Designing a minibinder against bacterial methylmalonyl-CoA epimerase

Target sequence: MKIDHINFNVSNLNQSVEFYKKIFGLEEKESGTSNASGNKYKIIGHPEKFYLCLYENTDNVKQNGFNHFGINVDNFQEMIELLRKNKVKIHYGGVVDWPESKSAYIEGPDGEEIEITQFFGGKLN

Starting binder: GDLIVEVIVRKDGDRYVLSFRFRSRRDARRAAAEIRRLFGDDEHIRIALDEADRVVELDLTNISSIDVYDMVHFIIKRFRH

Modelled complex:
Amino acid sequence: MKIDHINFNVSNLNQSVEFYKKIFGLEEKESGTSNASGNKYKIIGHPEKFYLCLYENTDNVKQNGFNHFGINVDNFQEMIELLRKNKVKIHYGGVVDWPESKSAYIEGPDGEEIEITQFFGGKLN
Amino acid sequence: GDLIVEVIVRKDGDRYVLSFRFRSRRDARRAAAEIRRLFGDDEHIRIALDEADRVVELDLTNISSIDVYDMVHFIIKRFRH
Repeated sequence: MKIDHINFNVSNLNQSVEFYKKIFGLEEKESGTSNASGNKYKIIGHPEKFYLCLYENTDNVKQNGFNHFGINVDNFQEMIELLRKNKVKIHYGGVVDWPESKSAYIEGPDGEEIEITQFFGGKLN
Repeated sequence: GDLIVEVIVRKDGDRYVLSFRFRSRRDARRAAAEIRRLFGDDEHIRIALDEADRVVELDLTNISSIDVYDMVHFIIKRFRH
């Protein structure tokens, strides 16, 4: 099992991306503008290891920083059974079906949002 | 609790179809209206309501997989209580 991705907001997208590229050698996978929010974003990281999903937020009212994170698991069905055995609520009726992967959304004890992924990066291309 | 009780994302050739089932017909109606308000002017997005099955469906053309992921995440959080 491994970290799939970490999603967080930053005040200056280009500045943050330059920092992570210079210090950690992370490479850009994709960039764009969210159709939903209008916010610019960049996905950076190392293929097969992890991604950082950075969204630009210039809104002075909202705090920047952590949004949610994903954990890629070795056996998705076993993880689902474990969650249910331990009475952990799985949001949205259980499993979210993607074209080539599955996800489950849960909350940690302090309300932190966690996405559990069947395949690394959800096999989204 | 959650207003959405099922999420299915399908790929049909170069199109994506997002299906969101709601817990009630009223919630589906309200959600369809809100989704149309948010996305109804986008020529690449077609929105349909199956009220009997409580499903709001978005048919997406020419939208990348990362943007589809982002849209799904935005929508499910919008109707989370």

All structures and binding effects here are computed predictions, and none has been measured.

1. Could V7Y, I63Q, Y69W and H73Y boost the binder's affinity? Result: No, they likely reduce it sharply. In the parent sequence, V7 pairs with the target's backbone at D97, while Y69 and H73, on the binder's second helix, hydrogen-bond to target E115 and E113. Larger rings may crowd these sites, but no reliable pose emerges to show it.

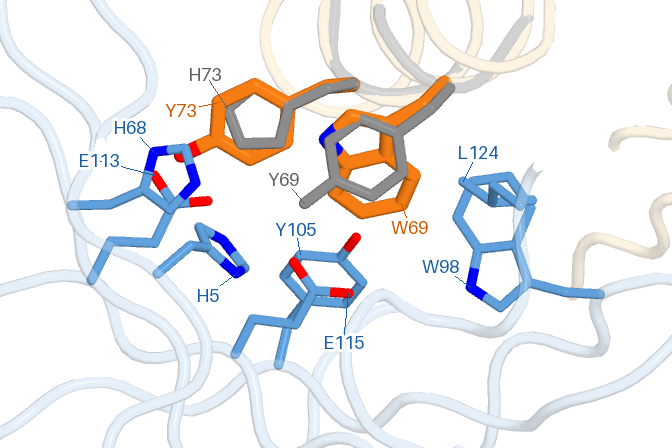
Y69W and H73Y, overlaid on the parent pose near target W98, E113 and E115, with old side chains gray, new ones orange and target residues blue. In every panel, a dashed line is a polar contact in that particular model; the description keeps to bonds found in a majority of the models.

2. Would the D67K, F74V, K77F, R80A variant bind less well than the parent sequence? Result: Yes, it is predicted to bind less well. Its placement is uncertain, but it removes the side chains that form salt bridges with target E107 and E113, hydrogen-bond to Y41 and rest against A36.

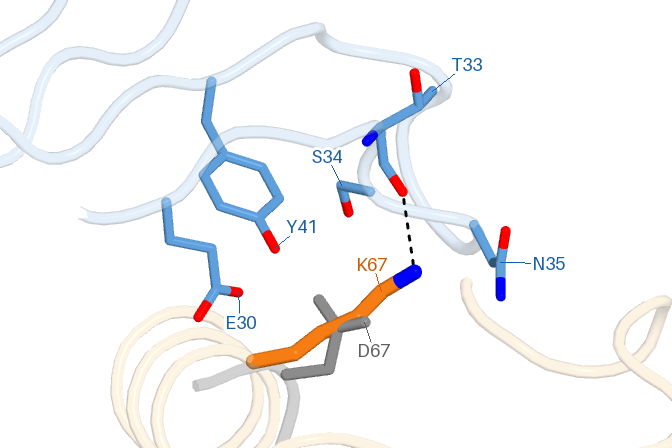
D67K beside target N35 and Y41.

3. Weaker or stronger: the binder with D41S, I66Y and I76M? Result: Stronger, as modelled. In the second helix, I66 touches target E30 and Y41, whereas Y66 lies against Y41, I43, C53 and Y55 and hydrogen-bonds to Y55. Filling this largely hydrophobic patch plausibly helps, since M76 keeps the same partners and binder position 41 makes no lasting contact. This candidate becomes the parent sequence.

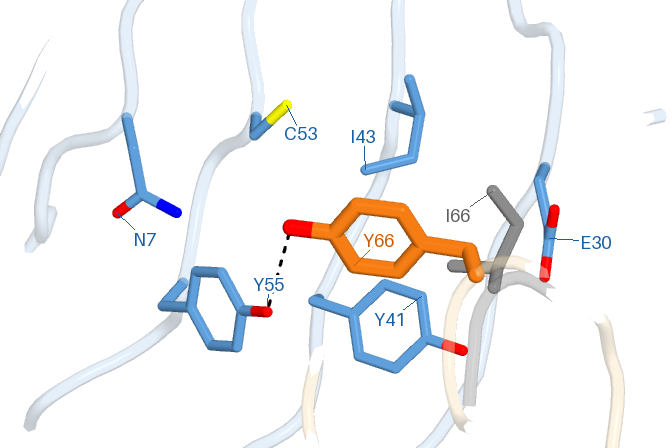
I66Y among target Y41, I43, C53 and Y55.

4. What do A52R, S65A and K77N do to affinity? Result: They leave predicted affinity about unchanged. Binder position 52 stays off the interface, and A65 still touches target L124. N77 trades a salt bridge with target E113 for a hydrogen bond to Y92, suggesting that bridge is dispensable. The parent sequence stays.

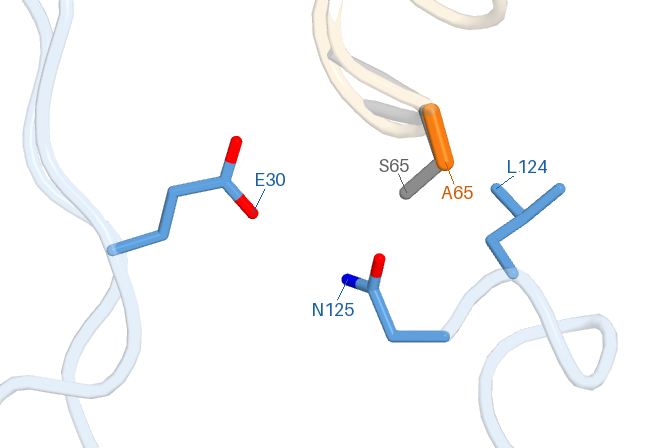
S65A near target L124 and N125.

5. Would dropping the candidate with E6R, S64T, D67Q and K77N mean missing a better binder? Result: Yes, keep it; it is predicted to bind better. On the binder's first strand, E6 only grazes the target, while R6 bonds to the Y92 and V95 backbones and forms a salt bridge with D97, a plausible source of the gain. T64 keeps the hydrogen bond to target E30, Q67 shifts from N35 to T33 and Y41, and N77 loses the E113 bridge. All four mutations carry forward.

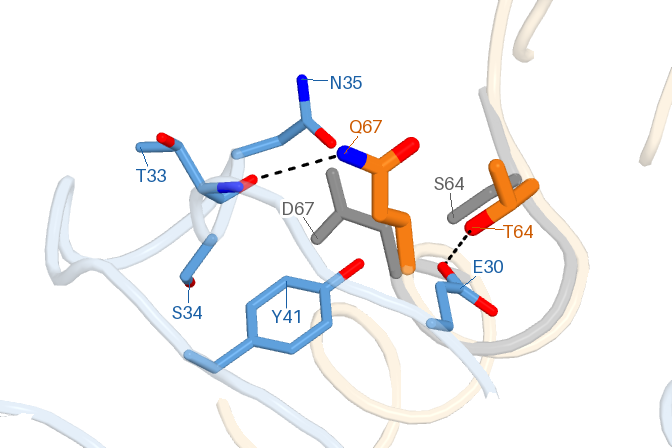
D67Q and S64T near target E30, T33, N35 and Y41.

6. Does the D2E, V9S, D70N variant lose or gain affinity? Result: It loses predicted affinity. E2 keeps its hydrogen bonds, but the small, polar S9 no longer reaches target P99, and N70 bonds to Y55 but no longer to S34. Either loss could matter.

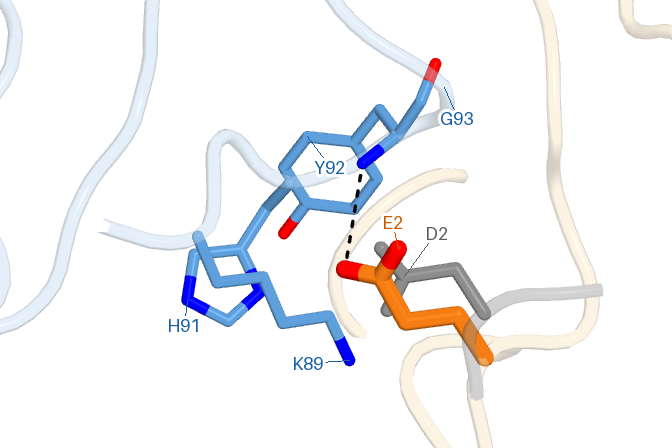
D2E beside target K89, H91 and Y92.

7. Could D2V, V7I, F39S and Y66R boost affinity? Result: No, they likely reduce it. R66 gains a salt bridge with target E30 but leaves Y41 and Y55. V2 loses its hydrogen bonds, and S39 lets go of target A36. The binder shifts, with I7 pairing to target Y92 instead of D97 and R6 losing its bonds.

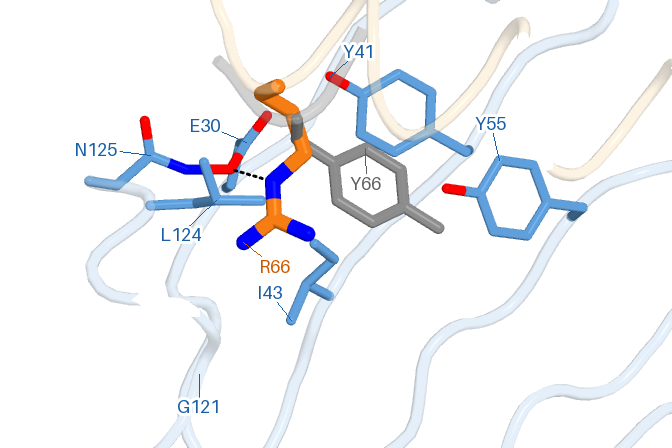
Y66R near target E30, I43 and L124.

8. Would the S65Y, Y66W, Y69F variant bind less well? Result: No, it is expected to bind about as well. Y65 still meets target L124, W66 covers Y41, I43 and C53, and F69 stays against W98. All three lose hydrogen bonds, so ring packing may matter more here than the hydroxyls. The parent sequence stays.

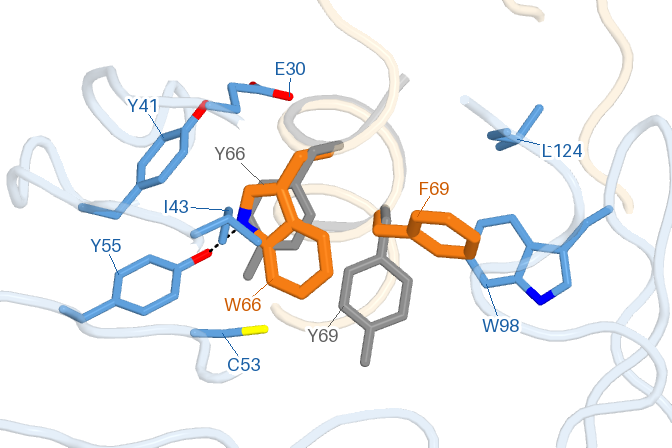
Y66W and Y69F near target Y41, I43 and W98.

9. Weaker or stronger: the binder with Y16K, Q67M and R80L? Result: Weaker, in the prediction. K16 loses target P99, and M67 gives up the hydrogen bond to T33. Near the binder's end, L80 touches target H91 and Y92 but cannot pair with E107 and E113 as arginine does, suggesting a use for positive charge there.

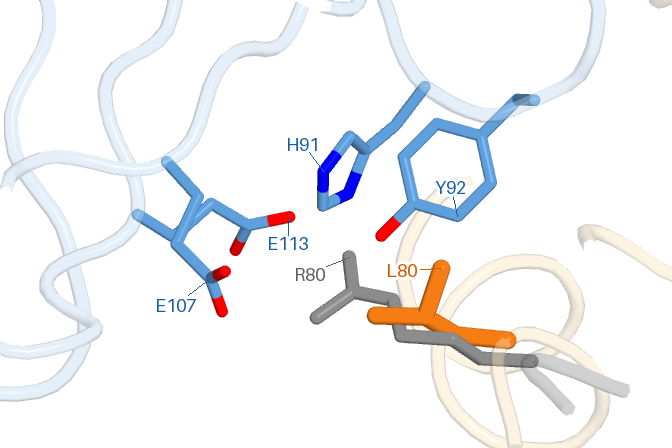
R80L among target H91, Y92, E107 and E113.

10. What do R10H, Y69H and N77Y do to affinity? Result: Computed affinity stays about level. Binder positions 10 and 77 only brush the target before and after. H69 keeps tyrosine's contact with target W98 and hydrogen bond to E115, so a smaller ring seems tolerable. None is carried forward.

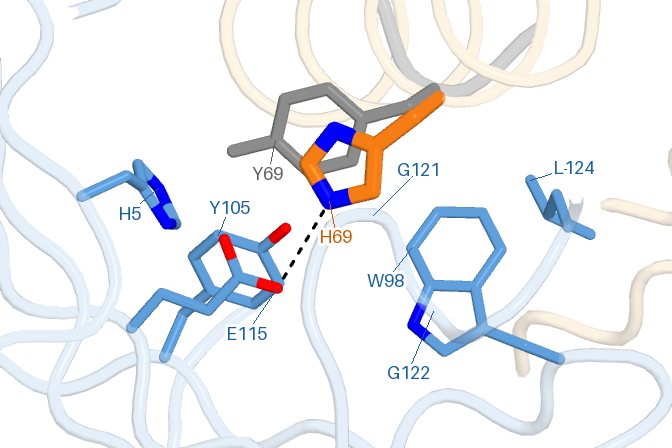
Y69H near target W98, Y105 and E115.

11. Would dropping the candidate with V9Y, S65T, Y66L and M76L mean missing a better binder? Result: No, drop it; predicted binding declines steeply. No dependable pose is found. Leucine removes the ring facing target Y41 and Y55, and tyrosine may be too bulky where V9 meets W98 and P99, but neither cause is isolated.

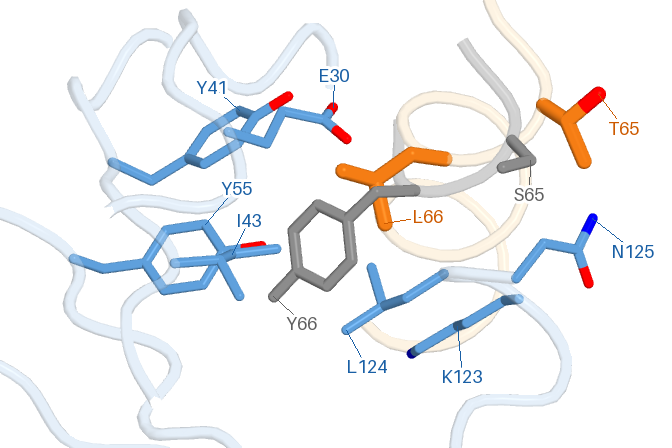
Y66L and S65T near target Y41, Y55 and L124.

12. Does the D2F, T64S, S65D variant lose or gain affinity? Result: Neither, as modelled. S64 and D65 preserve hydrogen bonds to target E30 and N125. F2 loses its bonds to target H91 and Y92 but lies against K89 and H91, which may compensate. The parent sequence stays.

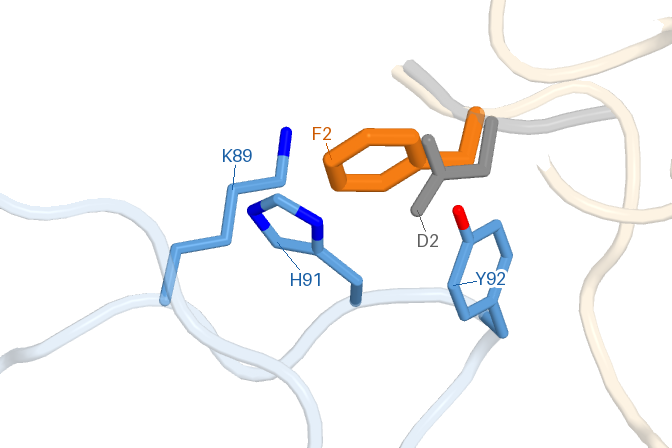
D2F beside target K89, H91 and Y92.

13. Could R6H, Y66Q and N77D boost affinity? Result: No, they likely reduce it. H6 has only a hydrogen bond to target D97 in place of the salt bridge, and Q66 loses Y55. D77 brings negative charge close to target E113, probably causing repulsion.

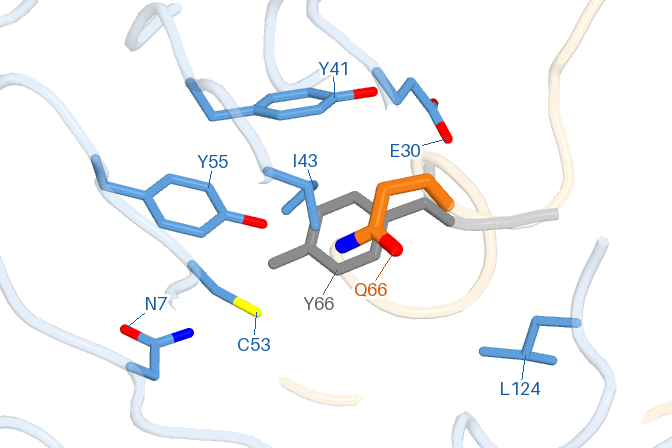
Y66Q near target E30, Y41, I43 and Y55.

14. Would the I63L, S65A, R80K variant bind less well? Result: No, it is predicted to bind better. L63 settles against target N35, which isoleucine only grazes, and A65 swaps its hydrogen bond to N125 for packing. K80 keeps the E107 bridge, loses E113 and lies along H91 and Y92. Binder Y16 and D42 also gain hydrogen bonds to target L124 and N35. The gain may be shared, and this becomes the parent sequence.

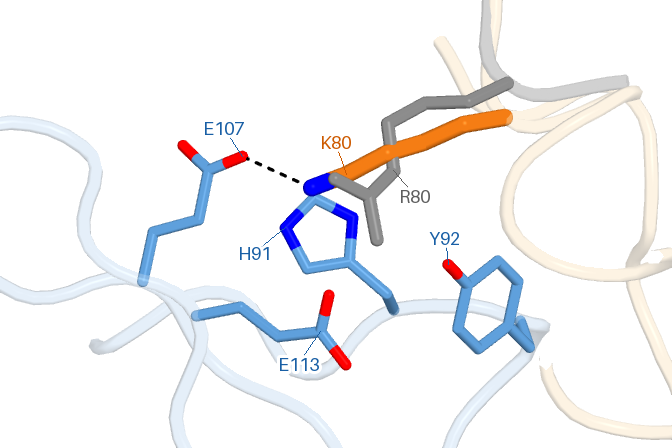
R80K among target H91, Y92, E107 and E113.

15. Weaker or stronger: the binder with A32F, Q67L and N77Q? Result: Weaker, by prediction. L67 still touches target Y41 but loses hydrogen bonds to T33 and N35, a loss that may outweigh the new bonds from Q77 to Y92 and E113. Binder position 32 stays clear of the target.

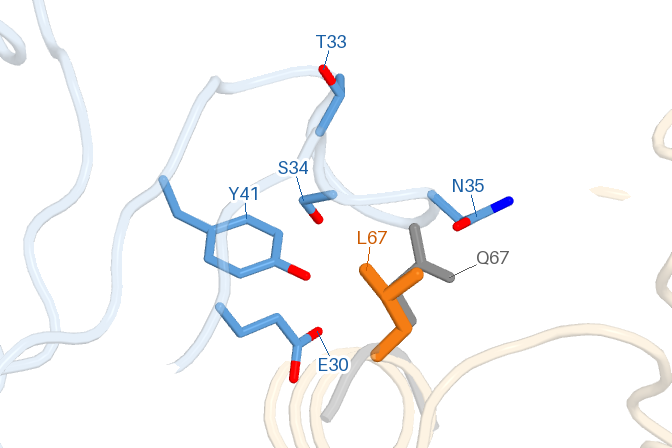
Q67L near target T33, N35 and Y41.

16. What do I8T, Y66F and F74I do to affinity? Result: They lower predicted affinity greatly. F66 keeps most of its packing but loses target F120 and the hydrogen bond to Y55. T8 touches target D97, and I74 still meets A36. These modest changes do not explain the size of the drop, especially as W66 lacks the same bond in candidate 8.

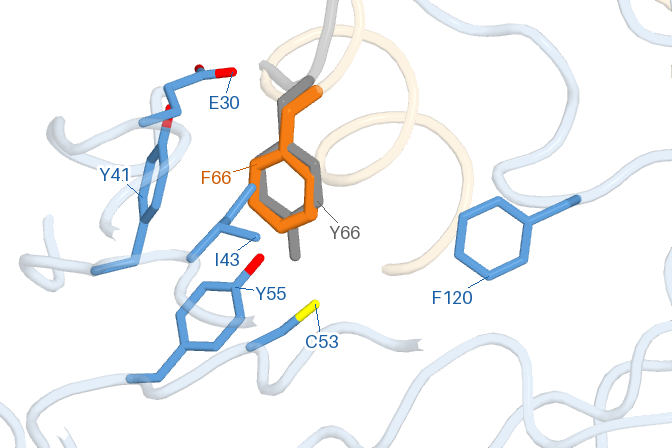
Y66F among target Y41, I43, Y55 and F120.

17. Would dropping the candidate with I4W, F39L and D42L mean missing a better binder? Result: No, drop it; binding is expected to decline sharply. W4 and L39 keep target Y92 and A36, but L42 cannot hydrogen-bond to N35. Binder D2, R6 and Y16 each lose a bond too, hinting at a wider disturbance.

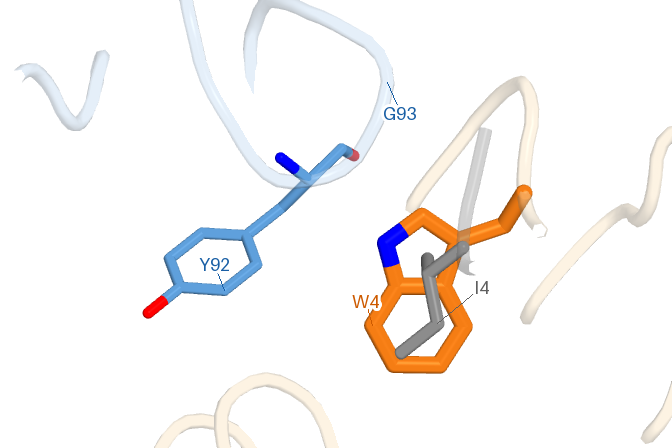
I4W beside target Y92 and G93.

18. Does the D2G, R6Y, M76V variant lose or gain affinity? Result: It loses a great deal of predicted affinity. G2 abandons target K89, H91 and Y92, Y6 loses arginine's backbone bonds and D97 bridge, and the shorter V76 no longer reaches Y105. Together these probably loosen the hold around target Y92.

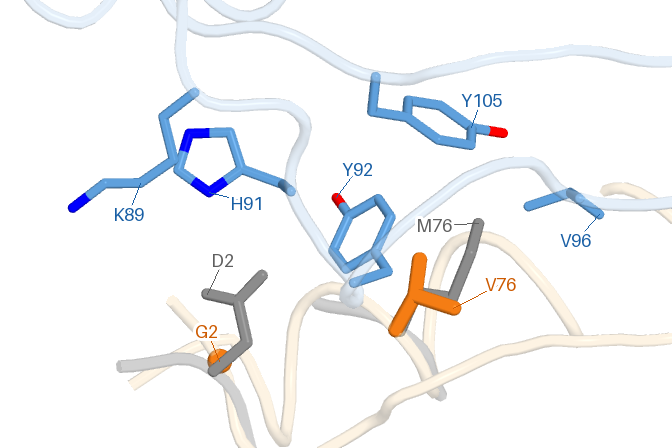
D2G and M76V near target K89, H91, Y92 and Y105.

The best design overall is candidate 14, predicted to bind far better than the starting binder: GDLIVRVIVRKDGDRYVLSFRFRSRRDARRAAAEIRRLFGSDEHIRIALDEADRVVELDLTNLTAYQVYDMVHFIMNRFKH

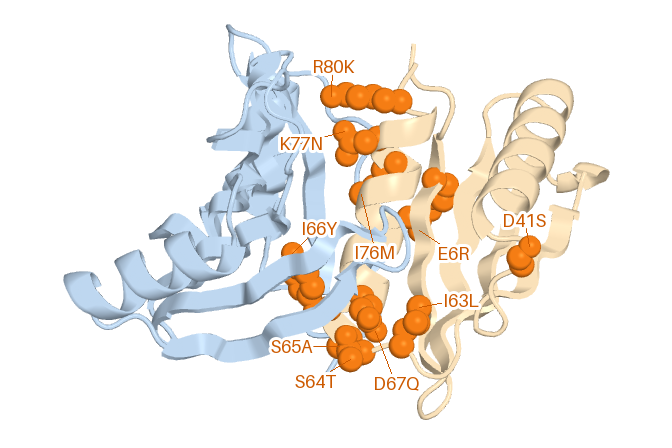
The final complex, with the target pale blue, the binder pale orange and side chains that differ from the start as orange spheres.

The predictions favor an interface carried by the binder's first strand and second helix, though mutations always come in groups, so individual roles are inferred. On the strand, they favor arginine at 6 facing target D97, and compact valines at 7 and 9 against V96, W98 and P99. On the helix, they favor a large aromatic at 66 over target Y41 and I43, a ring at 69 against W98, and methionine at 76 between Y92 and Y105. Polar Q67, D70 and H73 supply hydrogen bonds to target T33, N35, S34, Y55 and E113.

At the edges, the predictions favor leucine at 63 and aspartate at 42 beside target N35, and a positive residue at 80 near E107. Binder position 65 is tolerant, as is 77 with the residues seen in the level or improved candidates. Changes to avoid, going by the candidates predicted to bind worse, are a nonaromatic residue at 66, a hydrophobic one at 67, loss of arginine at 6 and negative charge beside target E113.